# A minibinder against a helix-turn-helix transcriptional regulator

The starting design is a 93-residue minibinder that lays its first and third helices against a helix-turn-helix transcriptional regulator from a Deltaproteobacteria bacterium. All structures and binding outcomes here are computed, not measured.

Target sequence: MRASRSSVPLSAGPPSQAAEVIRKWRRRVGLTQEGLAQALSVTFSTVSRWENGHVLPSKLAWRALQQLAIELGCPLEDGAPEDGA

Starting design: MSREERRLRRLERLFRRYAKRLERELDELAKESGELSPELRKEAEEVKREYREFVKKGRKELKKMPPSEFERFLVRAINILFKVIRIRERRRQ

The predicted pose of the binder on its target:
């Protein structure tokens, strides 16, 4: 309920470990790479390249993923490497 | 039982949760229709038409859909919900 009113922060681009963040989130939701590609209006090849670490998503694509996570009520995992664990 | 079946069950649970939200958002949008600008009203009518076609297809075909088509069907519901929420947010602005 909380996420339905807040806008997703736009200032951050994808983290360096975006591949792992995307893959973990996608699997939690239950989407295939094809399903995620369709939800974001990108190609299957694009999602595959994100998840195997060949390319980082653009800021625009990362923003779209953050918005999708809000709509689904399944937040992206904060994979902040600086969380001080 | 299978990994594919468990994945589709997760998607189905997510869809059921958001189908109720989608219907609630559409009901609220209908109550607000007189307060929408002409542009937003046109967008709302288009989204309502998309939703009706989506429901019609679901009633006819959902039980018989192969897994890949079922996932695509659920993704469409997500896209429709996003449009409705965005129209309602723009109304408040």
């Amino acid at each position: 309920m909380r996420a339905s009113r807040s806008s997703v922060p736009l200032s951050a681009g994808p983290p360096s470990q975006a591949a792992e963040v995307i893959r973990k989130w996608r699997r939690r939701v239950g989407l295939t790479q094809e399903g995620l590609a369709q939800a974001l209006s990108v190609t299957f090849s694009t999602v595959s390249r994100w998840e195997n670490g060949h390319v980082l998503p653009s800021k625009l694509a990362w923003r779209a993923l953050q918005q999708l996570a809000i709509e689904l009520g399944c937040p992206l995992e904060d994979g902040a490497p600086e969380d001080g664990a | 039982m299978s990994r594919e079946e468990r994945r589709l069950r997760r998607l189905e649970r997510l869809f059921r949760r958001y189908a109720k939200r989608l219907e609630r958002e559409l009901d609220e949008l209908a109550k607000e229709s007189g307060e929408l600008s002409p542009e937003l009203r046109k967008e709302a009518e288009e989204v309502k038409r998309e939703y009706r076609e989506f429901v019609k297809k679901g009633r006819k075909e959902l039980k018989k859909m192969p897994p890949s088509e079922f996932e695509r069907f659920l993704v469409r519901a997500i896209n429709i919900l996003f449009k409705v929420i965005r129209i309602r947010e723009r109304r408040r602005q």

On binder helix 1, Arg7, Arg10 and Arg17 hydrogen bond to the target backbone, while Leu11, Leu14 and Tyr18 supply nonpolar contacts. On helix 3, Glu71 hydrogen bonds to target Thr32, and Arg72, Val75, Ile78 and Phe82 rest against the target's helices. The target has its own Glu71, and its residues are always labeled as such. Each design is compared with the parent sequence, the best one so far.

## R7Y and Y18E

Arg7 hydrogen bonds to the backbone of target Gly30, and Tyr18 rests on target Leu72. Relative to the parent sequence, R7Y with Y18E makes the predicted interaction weaker. The design has no reliable pose. A lost hydrogen bond or a charge beside leucine could be responsible.

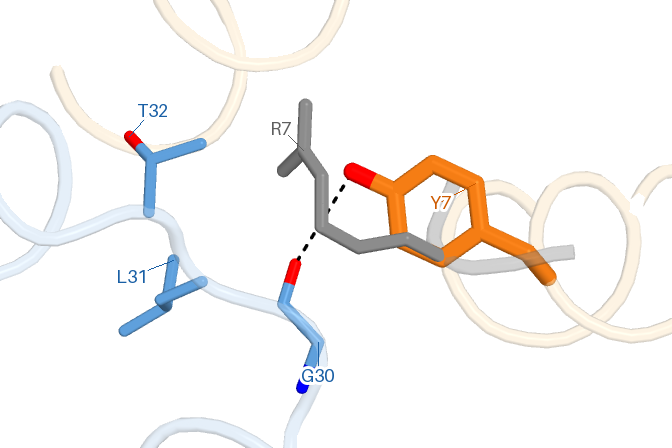
R7Y near target Gly30, Leu31 and Thr32, with the old side chain gray, the new one orange and target residues blue. The close-ups each come from a single predicted structure, whose polar contacts are dashed; the description keeps to bonds found in a majority of the models.

## R10L and V75H

Arg10 hydrogen bonds to the backbone of target Arg27, and Val75 touches target Gln38 and Ala39. In simulations of the complex, the R10L and V75H design is predicted to bind less favorably than the parent sequence. Its placement is uncertain. Leucine cannot supply the side-chain hydrogen bond, and histidine may be too bulky for valine's place.

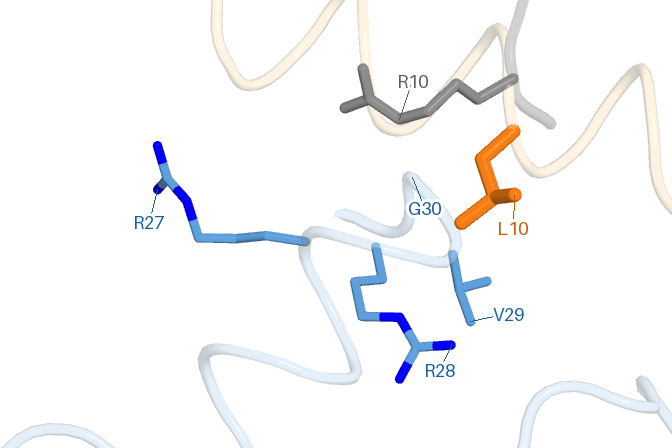
R10L near target Arg27, Arg28, Val29 and Gly30, with the variant overlaid on the earlier pose.

## L11T and F82L

Leu11 lies against target Gly30 and Leu31, and Phe82 against target Glu71. Predicted affinity following L11T and F82L turns out lower. No dependable contacts emerge, but both edits reduce nonpolar surface, which may loosen the fit.

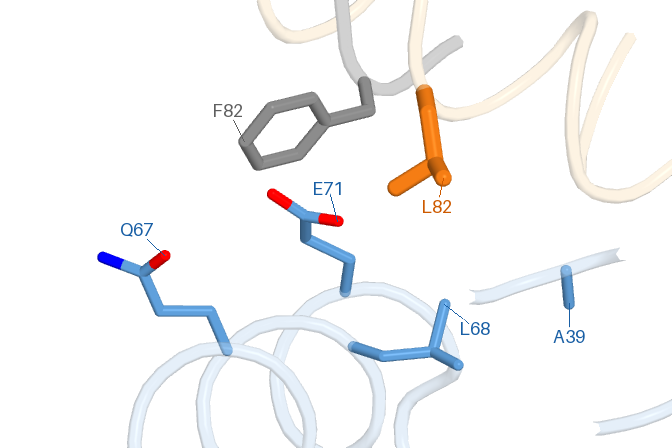
F82L beside target Ala39, Gln67, Leu68 and Glu71.

## I85R

Ile85, on helix 3, has no consistent contact with the target. For binding, I85R is predicted to be harmful. The complex is too uncertain to place the arginine, so contacts do not explain the result.

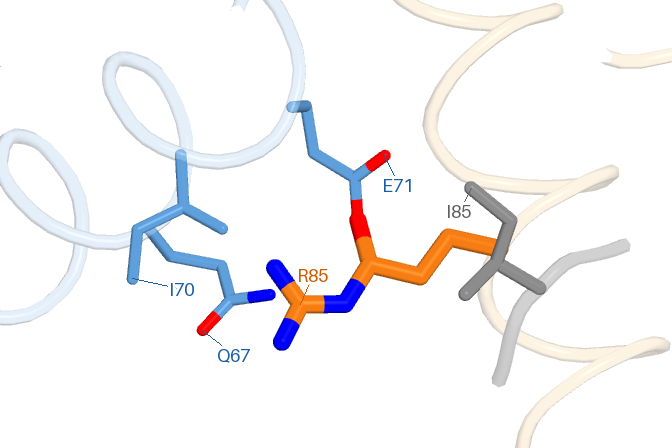
I85R near target Gln67, Ile70 and Glu71.

## R72Y

Binder Arg72 leans on target Gln38. R72Y leaves predicted binding about unchanged, and the parent sequence stays. Tyr72 finds no lasting partner, which suggests that the original contact matters little. Small changes elsewhere may offset one another: Arg21 gains a salt bridge to target Glu71, for example, while Arg10 loses its hydrogen bond to target Arg27.

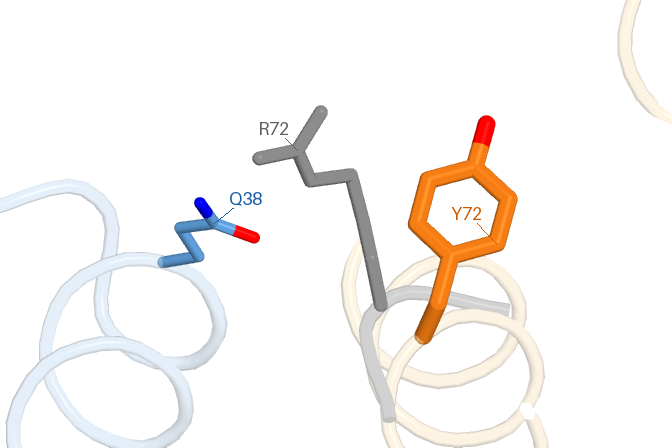
R72Y beside target Gln38.

## R17D and F82V

Arg17 hydrogen bonds to the backbone of target Leu72, and Phe82 touches target Glu71. R17D with F82V is predicted to be unfavorable for binding. No trustworthy pose results. Aspartate cannot replace arginine as a hydrogen bond donor and valine has less reach than phenylalanine, so either edit could contribute.

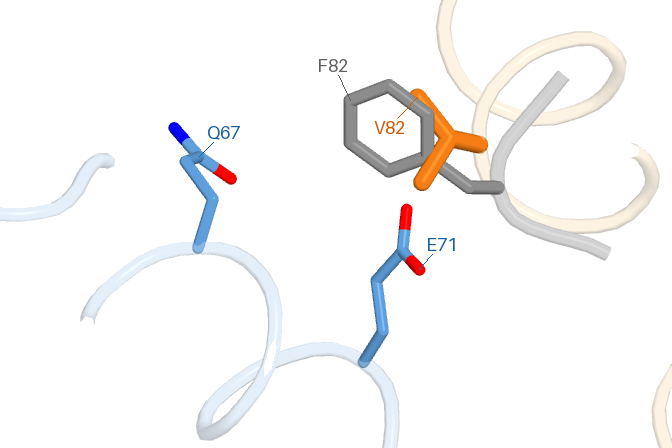
F82V near target Gln67 and Glu71, with the variant overlaid on the earlier pose.

## I78V and E89D

Ile78 sits against target Leu72, while Glu89 has no regular target partner. Relative to the parent sequence, I78V with E89D makes the modelled interaction weaker. The arrangement of the chains is unresolved. Each edit removes a carbon, which plausibly matters more in the nonpolar contact at position 78, although the two are not tested separately.

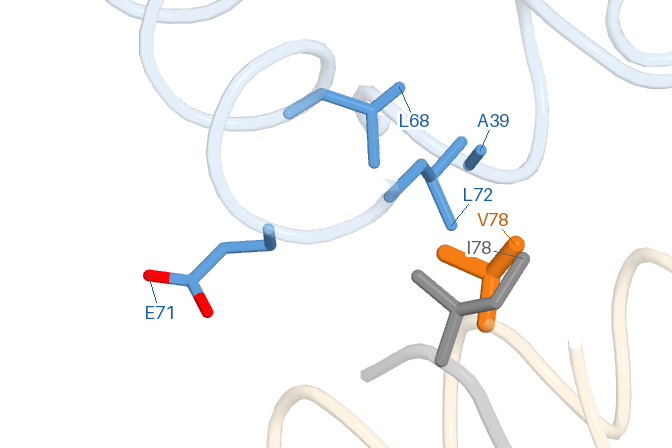
I78V among target Ala39, Leu68, Glu71 and Leu72.

## L14Y and N79V

Leu14 contacts target Leu72, and Asn79 only grazes target Ala39. In simulations, the L14Y and N79V design is predicted to bind less favorably than the parent sequence. It cannot be placed with confidence. Tyrosine may crowd the contact between the leucines, or valine may suit the interface edge less well than a polar residue.

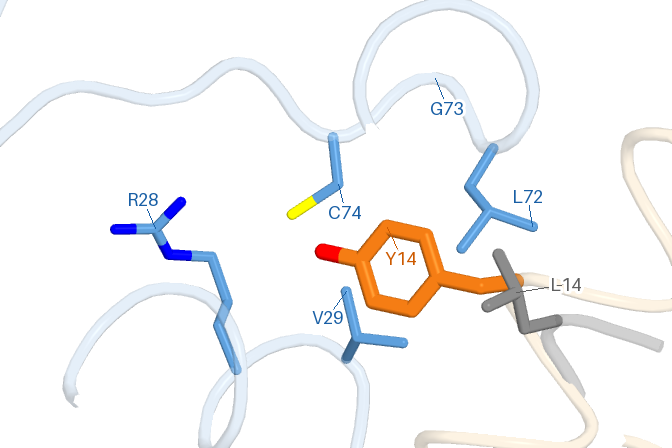
L14Y near target Arg28, Val29, Leu72, Gly73 and Cys74.

## E71D

Binder Glu71 hydrogen bonds to the backbone and side chain of target Thr32 and also touches target Leu31 and Gly35. Computed affinity following E71D turns out lower. The new contacts are uncertain. Aspartate keeps the charge but is one methylene shorter, so it may reach the target loop poorly from the starting pose.

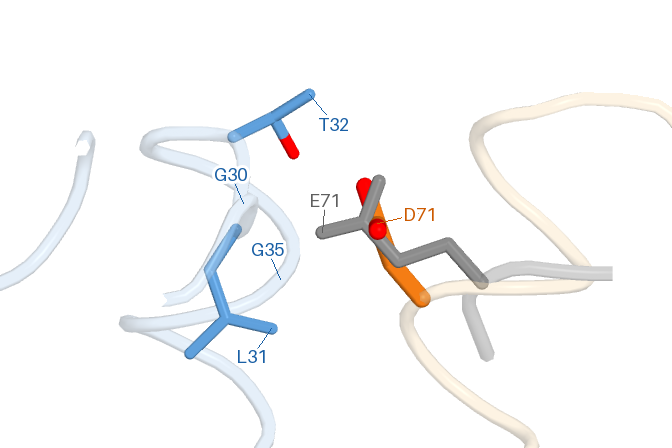
E71D near target Gly30, Leu31, Thr32 and Gly35, with the variant overlaid on the earlier pose.

## R10K and E71D

Arg10 bonds to the backbone of target Arg27, and binder Glu71 to target Thr32. For binding, R10K with E71D is expected to be harmful. No convincing pose emerges. Both charges are preserved, which suggests that side-chain length and hydrogen bond geometry matter, though E71D alone could account for the loss.

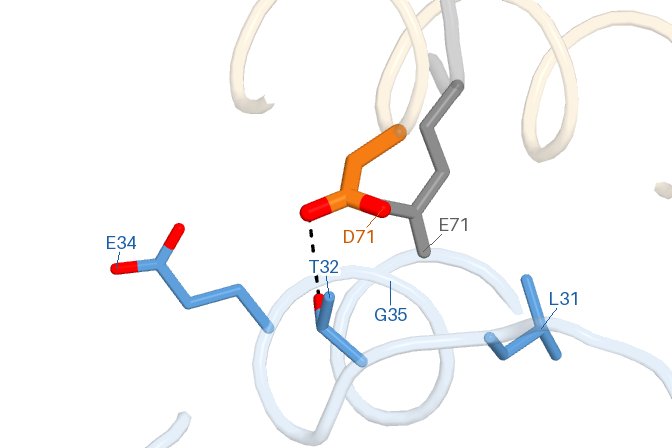
E71D beside target Leu31, Thr32, Glu34 and Gly35.

## F82R and E89T

Phe82 rests on target Glu71, and Glu89 makes no persistent target contact. F82R with E89T strengthens predicted binding, and this design becomes the parent sequence.

Arg82 forms a salt bridge with target Glu71 and a hydrogen bond to the backbone of target Ala39, while Thr89 remains unengaged. A long, positive donor probably suits these polar groups better than a phenyl ring does. The binder also shifts. Arg7 leaves target Gly30, Leu14 moves there from target Leu72, and Tyr18 and Arg21 gain hydrogen bonds to the backbone of target Val29 and Glu71, respectively.

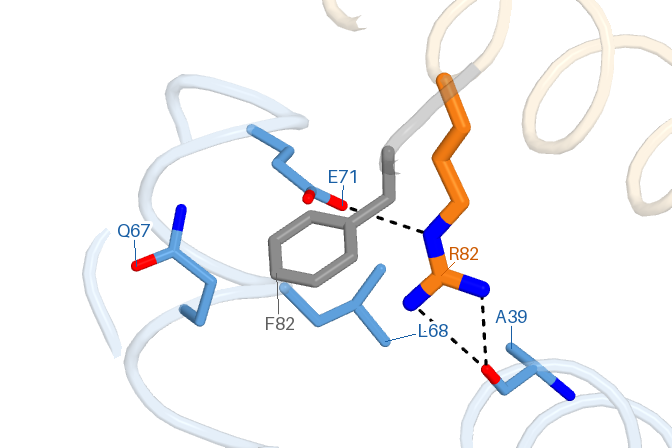
F82R among target Ala39, Gln67, Leu68 and Glu71.

## I85R alongside Arg82 and Thr89

In the shifted pose, Ile85 touches target Glu71. I85R is computed to be unfavorable for binding. Arg85 lies against the same glutamate without forming a salt bridge, so the added charge brings no evident new interaction. The contacts leave the loss itself unexplained.

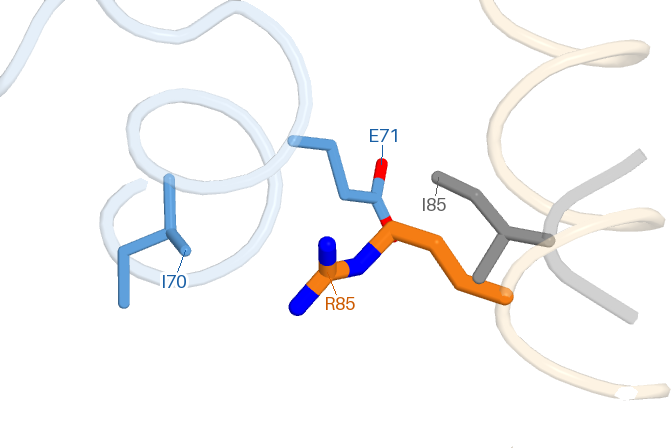
I85R beside target Ile70 and Glu71.

## R82F

Arg82 links the backbone of target Ala39 with the side chain of target Glu71. Relative to the parent sequence, R82F makes the predicted interaction weaker. Phe82 settles on target Gln67 and Leu68, and the pose moves again: Arg7 returns to target Gly30, while Tyr18 and Arg21 lose their new backbone bonds. Because Thr89 is retained, this design isolates the value of Arg82, which appears to influence how helix 1 sits as well.

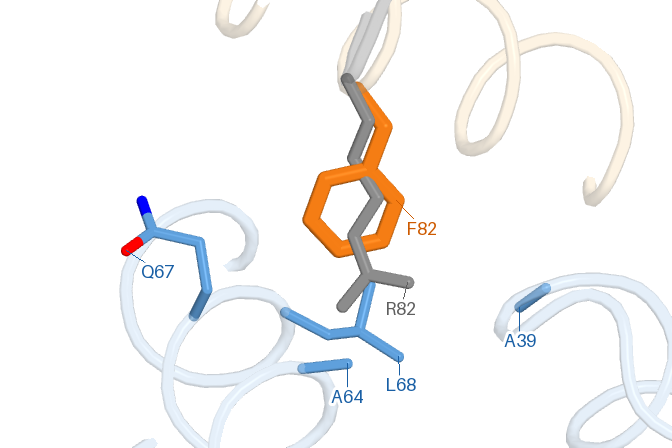
R82F near target Ala39, Ala64, Gln67 and Leu68, with the old binder overlaid on the new pose.

## E71D and I85R

Binder Glu71 hydrogen bonds to target Thr32 and the backbone of target Gly35, while Ile85 contacts target Glu71. In simulations, the E71D and I85R design is predicted to bind far more favorably than the parent sequence, and both edits are carried forward.

Asp71 keeps those hydrogen bonds and adds one to the backbone of target Thr32. Arg85 stays against target Glu71, Ile78 gains contact with target Leu68, and Leu81 leaves target Leu72. Since I85R alone is predicted to hurt the same parent sequence, E71D makes the difference when Arg85 is present. The shorter acid may fit the loop in the shifted pose better than in the starting one. Whether it needs Arg85 to do so is untested.

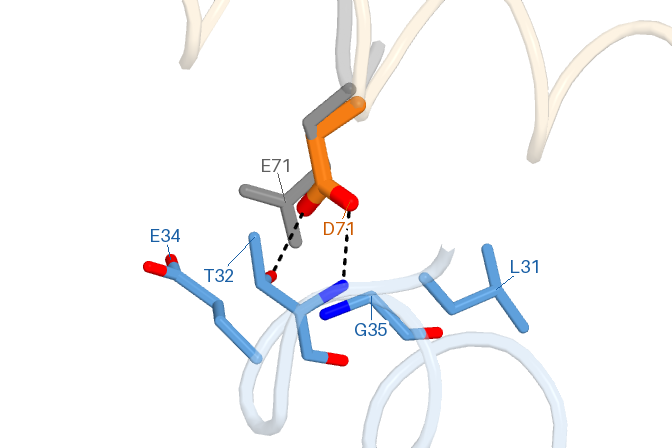
E71D with target Leu31, Thr32, Glu34 and Gly35.

## R24K and I78F

Arg24 has no stable target contact, whereas Ile78 nestles against target Leu31 and Leu68. Predicted affinity following R24K and I78F turns out far lower. The design has no dependable pose. The likeliest cause is a rigid ring crowding the target leucines, although R24K cannot be excluded.

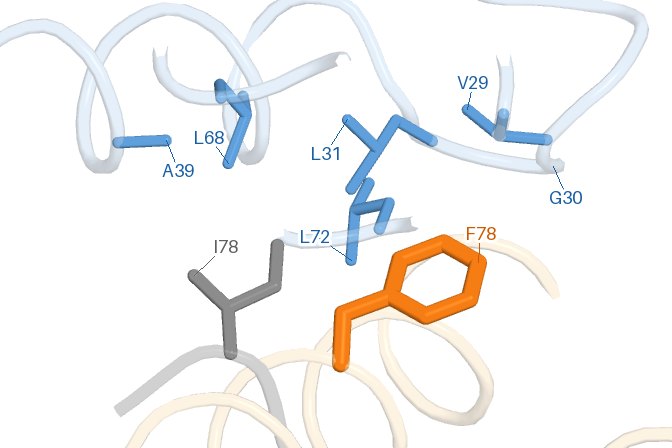
I78F among target Val29, Gly30, Leu31, Ala39, Leu68 and Leu72.

## E25K

Glu25, on helix 1, makes no sustained contact with the target. For binding, E25K is predicted to be beneficial, and it joins the parent sequence. Lys25 has no steady partner either, so direct contacts do not explain the gain. The charge reversal may improve longer-range electrostatics.

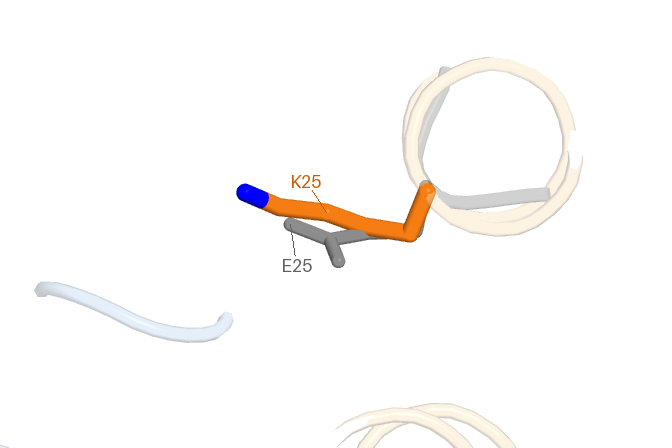
E25K, with no target residue close enough to be drawn.

## R10Q and L74Y

Arg10 hydrogen bonds to the backbone of target Arg27, and Leu74 covers target Gly30 and Leu31. R10Q with L74Y greatly weakens modelled binding. Gln10 loses hold of the target, Tyr74 retains only target Leu31, and Asp71 gives up its bond to the backbone of target Thr32 while pressing against target Gly35. Glutamine may be too short, and tyrosine may disturb the neighboring aspartate, but their effects cannot be separated.

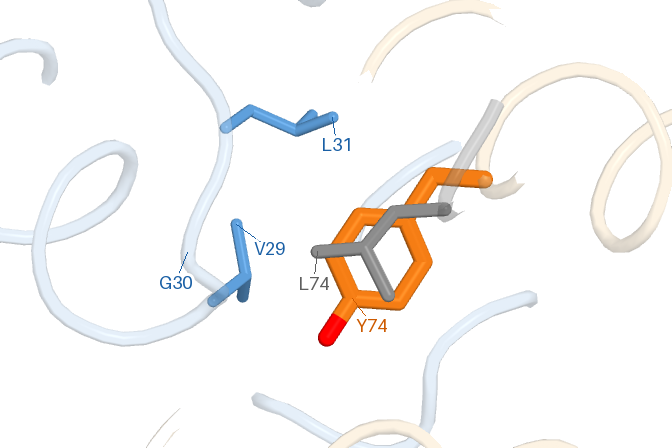
L74Y beside target Val29, Gly30 and Leu31.

## The design with E25K, E71D, F82R, I85R and E89T

The best design carries these five edits. It is predicted to bind far better than the starting design, and its interface is modelled with confidence.

Final sequence: MSREERRLRRLERLFRRYAKRLERKLDELAKESGELSPELRKEAEEVKREYREFVKKGRKELKKMPPSEFDRFLVRAINILRKVRRIRTRRRQ

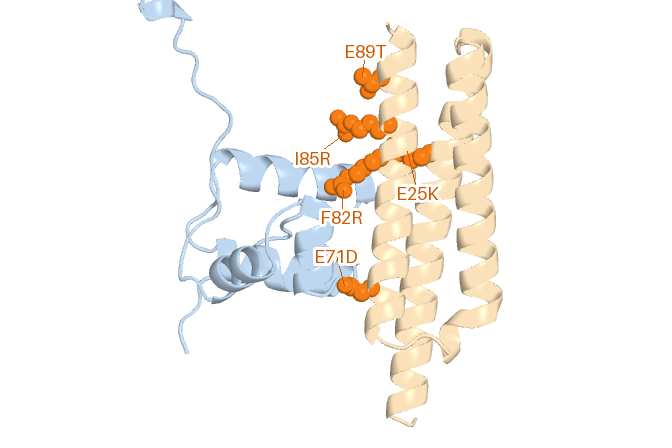
The whole final complex, with the target pale blue, the binder pale orange and side chains that differ from the start as orange spheres.

## What this target wants from a binder

The predictions favor hydrogen bonds to the target backbone around a compact nonpolar center. On helix 3, they prefer arginine at position 82, reaching target Ala39, and a short acid at position 71, engaging target Thr32 and Gly35. That aspartate is favored alongside Arg82, Arg85 and Thr89, whereas glutamate does better in the starting design. Between positions 71 and 82, aliphatic Leu74, Val75 and Ile78 cover target Gly30, Leu31, Gly35 and Leu68.

On helix 1, the favored design uses long hydrogen bond donors. Arg10, Arg17 and Tyr18 meet the backbone of target Arg27, Arg28 and Val29, respectively, and Arg21 meets that of target Ile70 and Glu71. Leu14 rests on target Gly30, and lysine is preferred to glutamate at position 25.

The predictions argue against phenylalanine at position 82 and against Arg85 without Asp71. They also disfavor designs that put aromatic rings at positions 14, 74 or 78, shorten Ile78 or replace Arg10, although that evidence comes from paired edits. An edit disfavored in one pose can be worth another test once the pose changes.